Student: The target is the bacterial UPF0178 protein Sulku_0917, with this sequence: MKILVDADAFPNALKEILLRAVLKREITTIFIANKRIGIPDAHHVSMEVVAQRPDEADHRIAELCEAGDLVITADIPLADRIVTKGGVGLDPRGTVYDENNIKHLLAMRNLMEELRNNGEITGGPSTIGEKTVRAFADGLNNVLSKRR

The starting design is a 94-residue minibinder: HLSEKELEYAISDILFDEALEELRKAFEAGATADELADMVEDIFRQFGHMTAKQAAKLIKLLKESYAKQKNERVKRVIKKFIEFFEEVEKDLLQ

Here is the predicted structure of the unmutated complex.
Amino acid sequence: MKILVDADAFPNALKEILLRAVLKREITTIFIANKRIGIPDAHHVSMEVVAQRPDEADHRIAELCEAGDLVITADIPLADRIVTKGGVGLDPRGTVYDENNIKHLLAMRNLMEELRNNGEITGGPSTIGEKTVRAFADGLNNVLSKRR
Amino acid sequence: HLSEKELEYAISDILFDEALEELRKAFEAGATADELADMVEDIFRQFGHMTAKQAAKLIKLLKESYAKQKNERVKRVIKKFIEFFEEVEKDLLQ
Repeated sequence: MKILVDADAFPNALKEILLRAVLKREITTIFIANKRIGIPDAHHVSMEVVAQRPDEADHRIAELCEAGDLVITADIPLADRIVTKGGVGLDPRGTVYDENNIKHLLAMRNLMEELRNNGEITGGPSTIGEKTVRAFADGLNNVLSKRR
Repeated sequence: HLSEKELEYAISDILFDEALEELRKAFEAGATADELADMVEDIFRQFGHMTAKQAAKLIKLLKESYAKQKNERVKRVIKKFIEFFEEVEKDLLQ
């Protein structure tokens, strides 16, 4: 298993949690970004910079992803592509996407968007906070404890 | 003697039932459509591997709340969630 990180949408607050886990477990981790970002120069951690075009990071992540890999992304359409390839998705809010739940999680996202578009609700997606950090750590540990 | 997995499932069911109780309290307190939709979405995201039993419990709560609800906007939102979770339950029972 390797970890691919959609770094353009990855909160800095979660980076320390991710790095601690992957260094402890010696998991190959690649950050995919459209600009260089600050990461430690660690044995199992690298970065790949892609062209600043729409969806370039998504395309590269989908290209690199193999069955059994983990992709960290906030983009549910990318997570769906990953799950189709036998991978697992994890978003910054701690939601784990796999073959068993991705259809329903996509449908819930679409329902919430429909309700907003029709004026039935007005709230947007929640922001990153203290509960979100814990949820991400829990989701990450859940996925990593199941690796073979 | 419970296995580690059996304990995890039991803890998850307890947490799910607690989340449903908080949702029930919000309905009784007259929560807005925004608040109720956020709570329902959060439950589904937190319990992303929802069982058919859990889906049925949530559907029952939503239907009971729908029947008591006087606010038409809230009723329409609840109805959409009932329809959504009925599809989820149907899929889980296959």

Where do they meet?

Tutor: The site centers on the target's helix from His104 to Arg116, with loop residues on either side, including Asp98 and Asn101 before it and Gly119 to Thr122 after it. The binder faces it with helices 2 and 4 and a loop carrying His49. All structures and outcomes here are computed, so each verdict reflects a prediction and not an experiment.

Student: What happens when the binder's Asp34 goes to Asn and Glu41 to Ser?

Tutor: Predicted binding is about the same, so the starting design stays. Asn34 keeps the hydrogen bonds to the target's Thr122, suggesting that they need no charge. Ser41 still touches the target's Met112 but no longer reaches Met108.

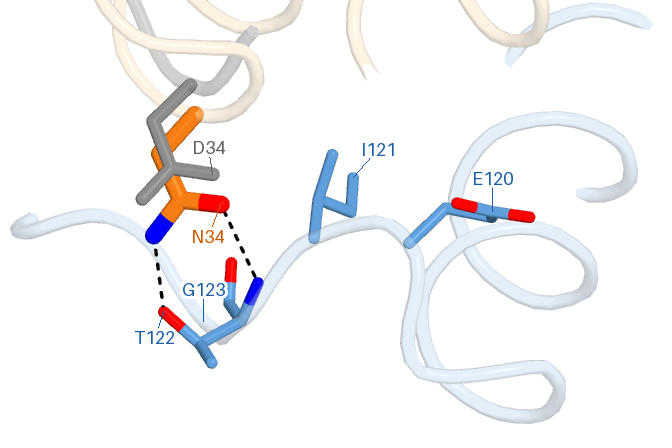
The binder's Asp34 to Asn near Ile121 and Thr122, with the old side chain gray, the new one orange and target residues blue. The close-ups each come from a single predicted structure, whose polar contacts are dashed; the discussion ignores those that don't recur across predictions.

Student: And Glu41 to Met with Phe44 to Leu?

Tutor: This pair is computed to be neutral and is not kept. Met41 rests on the target's Met108 but loses Met112, while Leu44 holds the target's Leu105 and Met108 and gives up His104. The binder's Phe84 picks up His104, which may compensate.

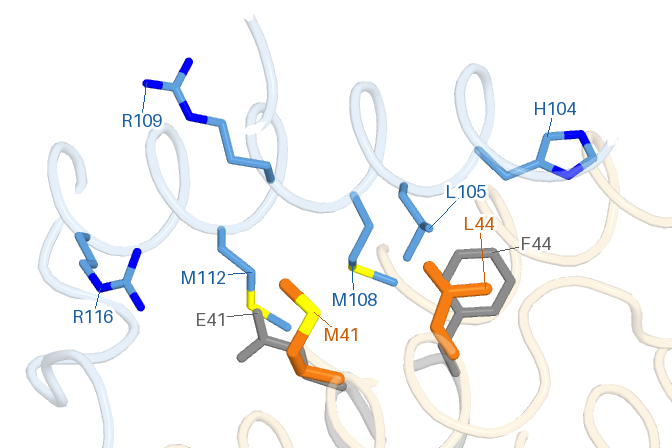
Glu41 to Met and Phe44 to Leu, near the target's His104, Leu105, Met108 and Met112.

Student: What about Phe44 to Val and Arg45 to Gln?

Tutor: The mutant is expected to bind about as well as the start, which remains our reference. The short Val44 reaches only the target's Met108. Gln45 removes a positive charge close to the target's Arg93, but makes little contact itself. Lost packing and relieved repulsion might cancel, or neither may matter much.

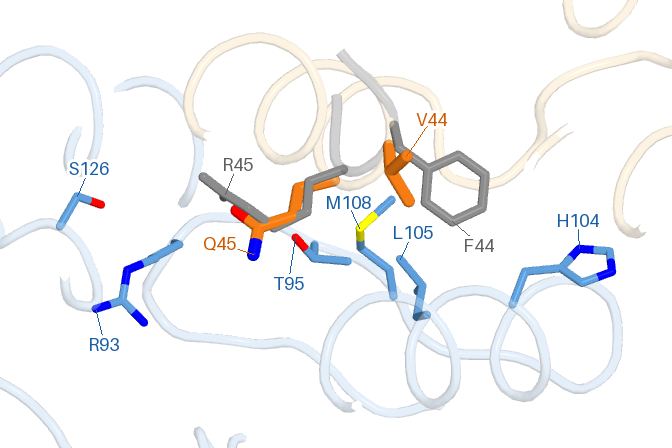
Phe44 to Val and Arg45 to Gln, near the target's Arg93, Thr95, Leu105 and Met108.

Student: How does Glu41 to Trp with Gly48 to Ala fare?

Tutor: It is predicted to bind more tightly and becomes the best design so far. Glu41 touched the target's Met108 and Met112; the broad indole covers those plus Ile76, Leu105 and Arg109, plausibly a better match for this largely nonpolar patch. In the binder's loop, Gly48 only grazed the target's Asn101, whereas Ala48 hydrogen-bonds to it through its backbone and packs against Leu105. The binder's Arg45 and His49 also gain hydrogen bonds, to the target's Thr95 and Asn101 respectively. The two mutations share the credit.

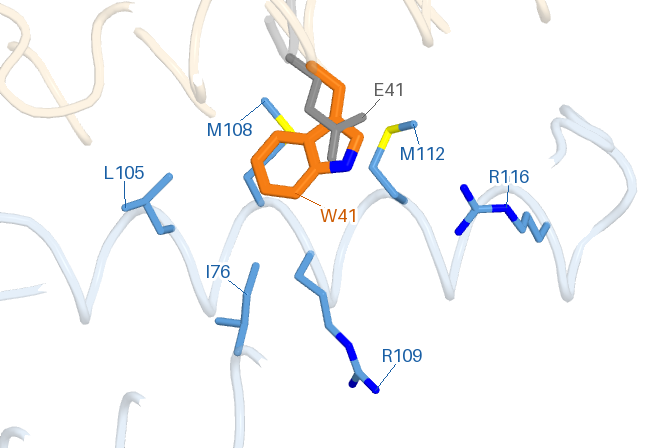
Glu41 to Trp, with the target's Ile76, Leu105, Met108, Arg109 and Met112.

Student: On that design, what do Asp34 to Val and Arg76 to Lys do?

Tutor: They leave predicted binding about level and are dropped. Val34 still lies against the target's Ile121 and Thr122 but forms no hydrogen bonds there, and Lys76 loses the arginine's salt bridge to the target's Glu120. These polar links appear dispensable here.

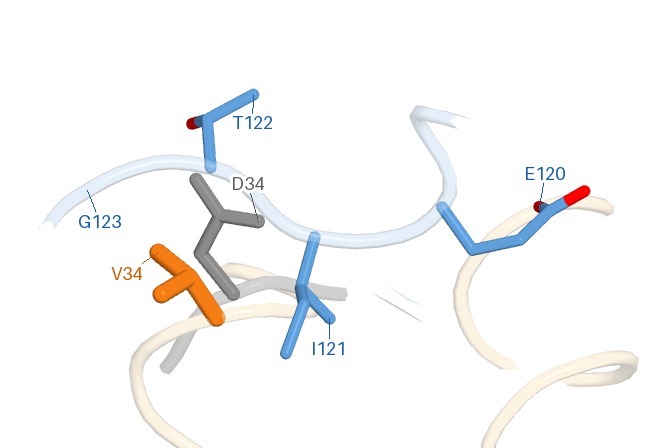
Asp34 to Val, beside the target's Ile121 and Thr122.

Student: And Arg45 to Ile with His49 to Asn?

Tutor: That is predicted to weaken binding, so we keep the previous design. Ile45 preserves the backbone hydrogen bond to the target's Thr95. His49 bonded to both Asp98 and Asn101 on the target, but the shorter Asn49 holds only Asn101. The binder's Ala48 also loses its hydrogen bond, and Trp41 its contact with Leu105. A loosened loop may outweigh any relief from removing the arginine's charge.

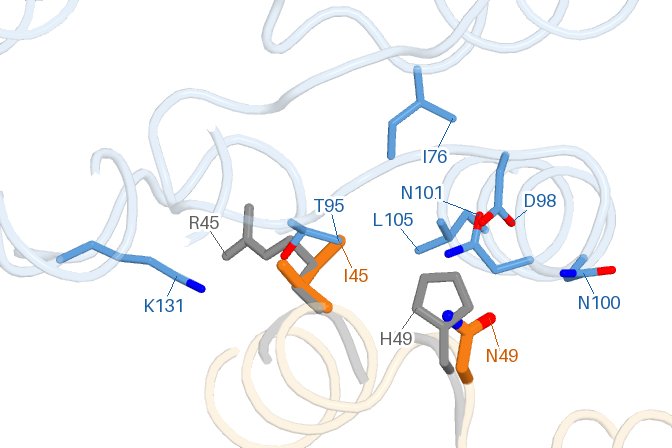
Arg45 to Ile and His49 to Asn, near the target's Thr95, Asp98 and Asn101.

Student: In helix 4, what if Phe84 and Phe85 both go to Leu?

Tutor: The change is computed to be neutral and is set aside. Leu84 covers the same target residues as the ring did: Ala107, Met108 and Leu111. Leu85 loses touch with Met108. Neither position seems to require an aromatic side chain.

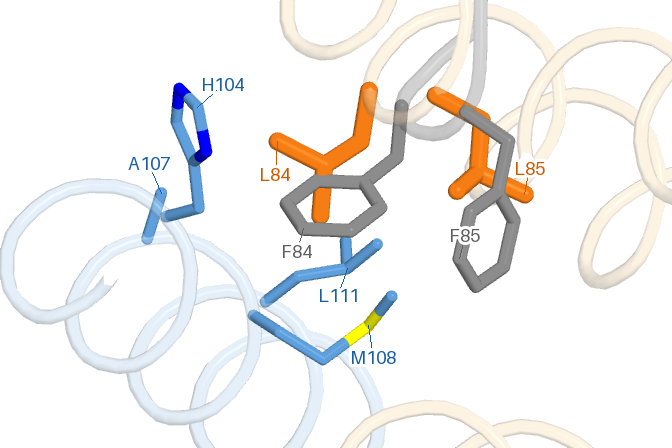
Phe84 to Leu and Phe85 to Leu, facing the target's Ala107, Met108 and Leu111.

Student: What about His49 to Ser and Val88 to His?

Tutor: This mutant is expected to be a weaker binder and is discarded. Ser49 merely brushes the target's loop, losing the hydrogen bonds to Asp98 and Asn101, while His88 packs against the target's His104 as valine did. Both replacements of His49 lose Asp98, which suggests that contact matters, though neither comes alone.

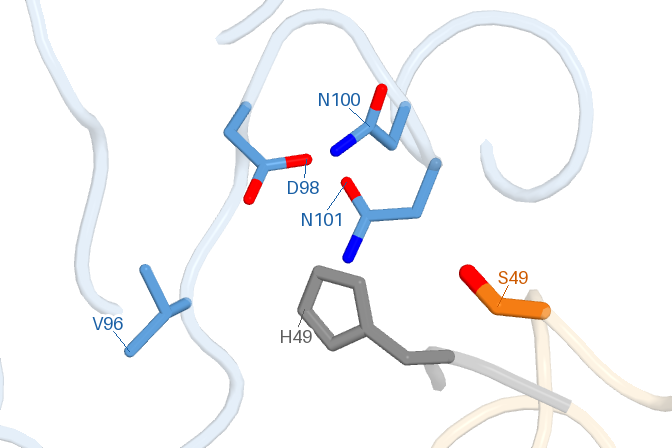
His49 to Ser, near the target's Asp98, Asn100 and Asn101.

Student: And Val88 to Gln with Asp91 to Tyr?

Tutor: The pair is computed to be unfavorable, so it is not kept. Gln88 trades packing on the target's His104 for a hydrogen bond. Asp91 both bonded to and packed against that histidine, whereas Tyr91 hardly reaches it. The original pairing of a nonpolar side chain and a carboxylate may suit the imidazole better, although contacts also slip at the binder's Trp41, Ala48 and His49.

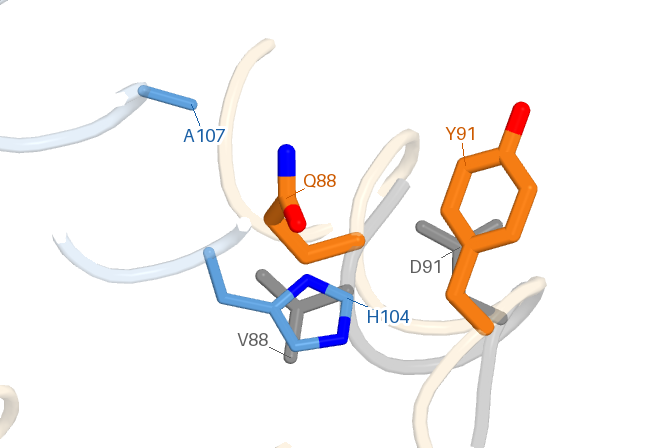
Val88 to Gln and Asp91 to Tyr, near the target's His104 and Ala107.

Student: How about Asp34 to Ser and Phe44 to His?

Tutor: This mutant is predicted to bind better, and it takes over as the best design so far. Ser34 keeps the hydrogen bonds to the target's Thr122 and the packing on Ile121. His44 touches the target's His104, Leu105 and Met108, just as phenylalanine did. With so little changed, the contacts do not explain the gain.

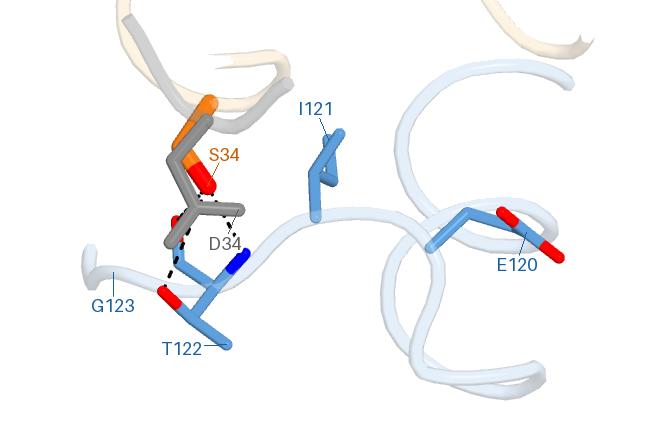
Asp34 to Ser, beside the target's Ile121 and Thr122.

Student: From there, what do Ser34 to Tyr and Ala37 to Val do?

Tutor: They are predicted to weaken binding and are left behind. Tyr34 exchanges the hydrogen bonds to the target's Thr122 for one to the Gly124 backbone. Val37 touches the target's Met112 and Ile121, as alanine did, but the binder's Trp41 loses Leu105 and Arg109. The added bulk may keep helix 2 from sitting close.

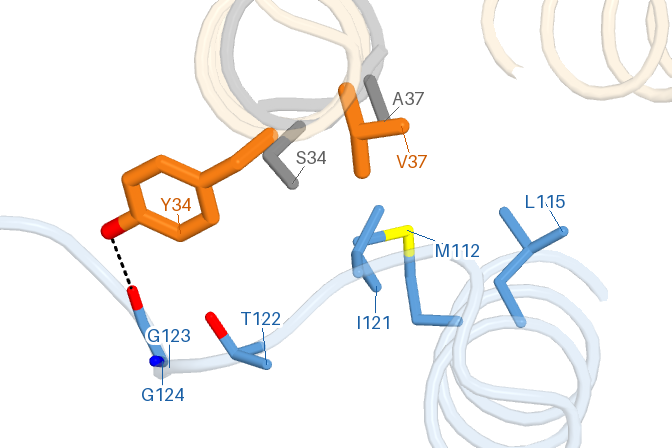
Ser34 to Tyr and Ala37 to Val, near the target's Met112, Ile121, Thr122 and Gly124.

Student: And Arg73 to Pro with Phe85 to Met?

Tutor: The mutant is predicted to bind more weakly, so we pass over it. Arg73 hydrogen-bonded to the backbone of the target's Gly119 and lay against Glu120. Proline does neither, and could also disturb helix 4. Met85 loses the target's Met108, but so did Leu85 without a penalty, which makes position 73 the likelier cause.

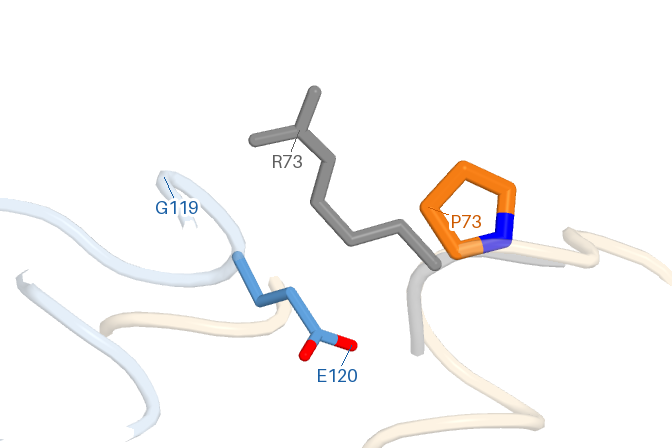
Arg73 to Pro, near the target's Gly119 and Glu120.

Student: What if Arg73 goes to Gln and Asp91 to Ile?

Tutor: This is computed to be unfavorable, and the best design so far stands. Gln73 bonds to the backbone of the target's Glu120 but gives up the arginine's Gly119 bond and its packing. Ile91 loses the target's His104 altogether. Contacts thin out toward both ends of helix 4, and either loss could be responsible.

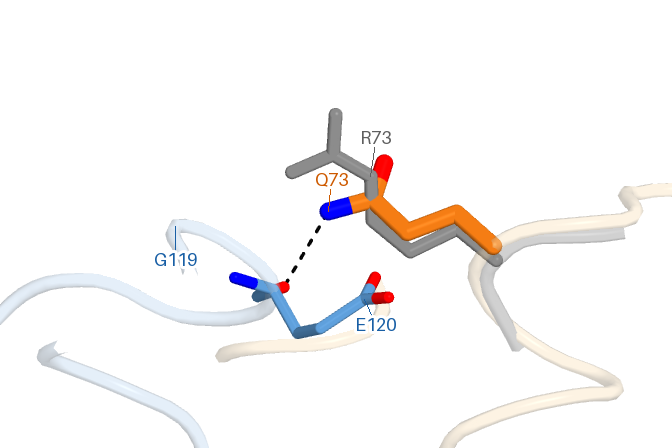
Arg73 to Gln, near the target's Gly119 and Glu120.

Student: What about Ser34 to Tyr with Ala37 to Trp?

Tutor: It is predicted to bind far more weakly and is rejected. Tyr34 again bonds to the target's Gly124 in place of Thr122. Trp37 reaches only the Met112 and Ile121 that alanine already touched, while the binder's Trp41 loses Leu105, Arg109 and Met112. This differs from the Tyr34 and Val37 mutant only at position 37, so the steeper fall points to crowding there.

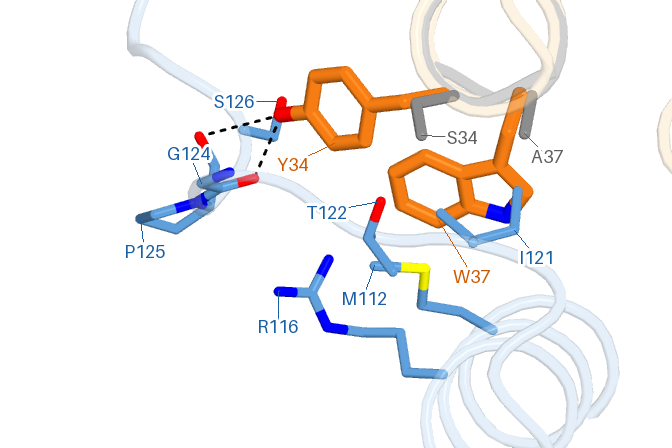
Ser34 to Tyr and Ala37 to Trp, near the target's Met112, Ile121, Thr122 and Gly124.

Student: And Lys80 to Met with Phe84 to Val?

Tutor: Predicted binding holds about steady, and neither mutation is adopted. Met80 leans on the target's Leu111 as lysine did, so the charge seems unimportant. Val84 keeps Met108 but loses Ala107 and Leu111, another sign that this position is forgiving.

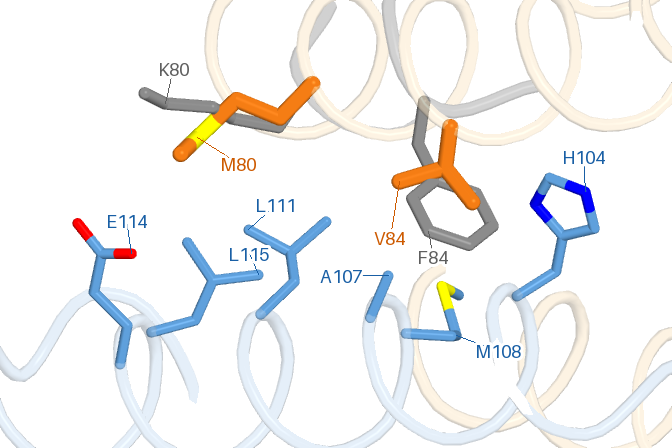
Lys80 to Met and Phe84 to Val, near the target's Ala107, Met108 and Leu111.

Student: How does Ala37 to Tyr with Phe84 to Leu do?

Tutor: It is expected to be a weaker binder, so it is not carried forward. Tyr37 gains a hydrogen bond to the backbone of the target's Met108, but the binder's Trp41 loses Arg109 and Met112, and Ser34 loses a bond to Thr122. Leu84 no longer reaches the target's Leu111, yet leucine was tolerated here earlier, so bulk at 37 is the more probable cause.

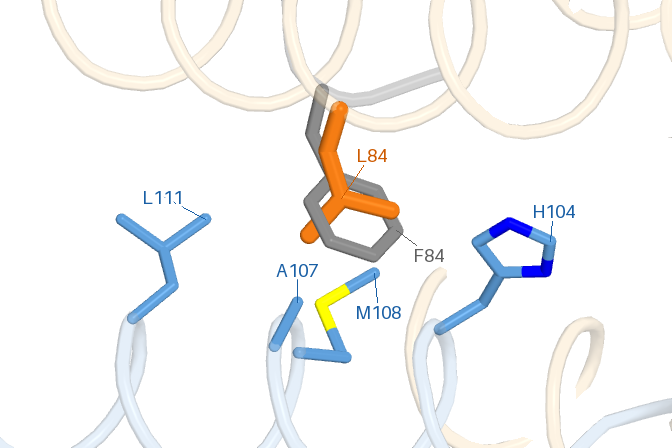
Phe84 to Leu, facing the target's Ala107, Met108 and Leu111.

Student: And Ser34 to Asp with Phe84 to His?

Tutor: The pair is computed to be neutral and is not retained. Asp34 makes the same contacts as serine with the target's Ile121 and Thr122, and His84 matches phenylalanine on Ala107, Met108 and Leu111. That aspartate can return without a clear cost hints that His44 drove the earlier gain, though His84 muddies the comparison.

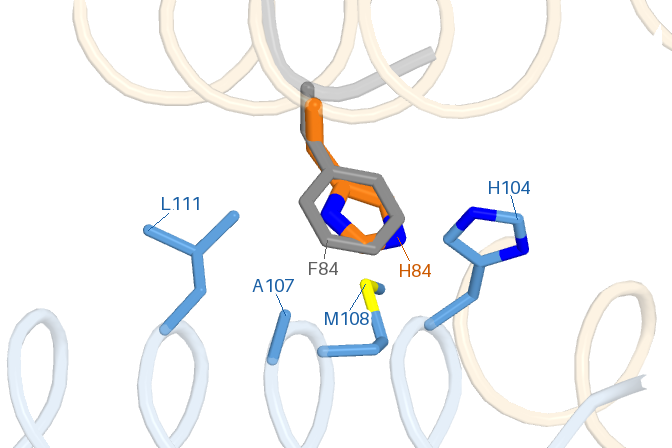
Phe84 to His, facing the target's Ala107, Met108 and Leu111.

Student: Which design is best overall?

Tutor: The one carrying Asp34 to Ser, Glu41 to Trp, Phe44 to His and Gly48 to Ala. It is predicted to bind far more tightly than the start, with a confidently modelled interface: HLSEKELEYAISDILFDEALEELRKAFEAGATASELADMVWDIHRQFAHMTAKQAAKLIKLLKESYAKQKNERVKRVIKKFIEFFEEVEKDLLQ

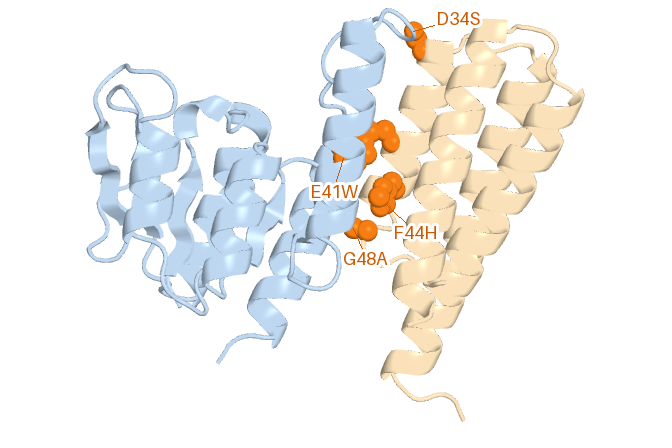
The final complex, with the target pale blue, the binder pale orange and side chains that differ from the start as orange spheres.

Student: So what does this target want from a binder?

Tutor: The predictions favor broad coverage of its nonpolar face around Leu105, Met108 and Met112. On the binder, that means a large aromatic, Trp, at 41, accompanied by His44 and Ala48. The unmutated Phe81 also packs on Met108, Leu111, Met112 and Leu115.

Around that core, they favor keeping His49 against the target's Asp98 and Asn101, Arg73 reaching Gly119 and Glu120, and Val88 and Asp91 at His104, though all of this comes from paired mutations. Binder position 34 accepts compact side chains, while 76, 80, 84 and 85 tolerate some substitution.

Position 37 is best kept as small as alanine. The changes to avoid are bulk there, especially alongside Tyr34, shorter side chains at 49, and anything that costs Trp41 its contacts, a loss seen in most mutants predicted to bind worse.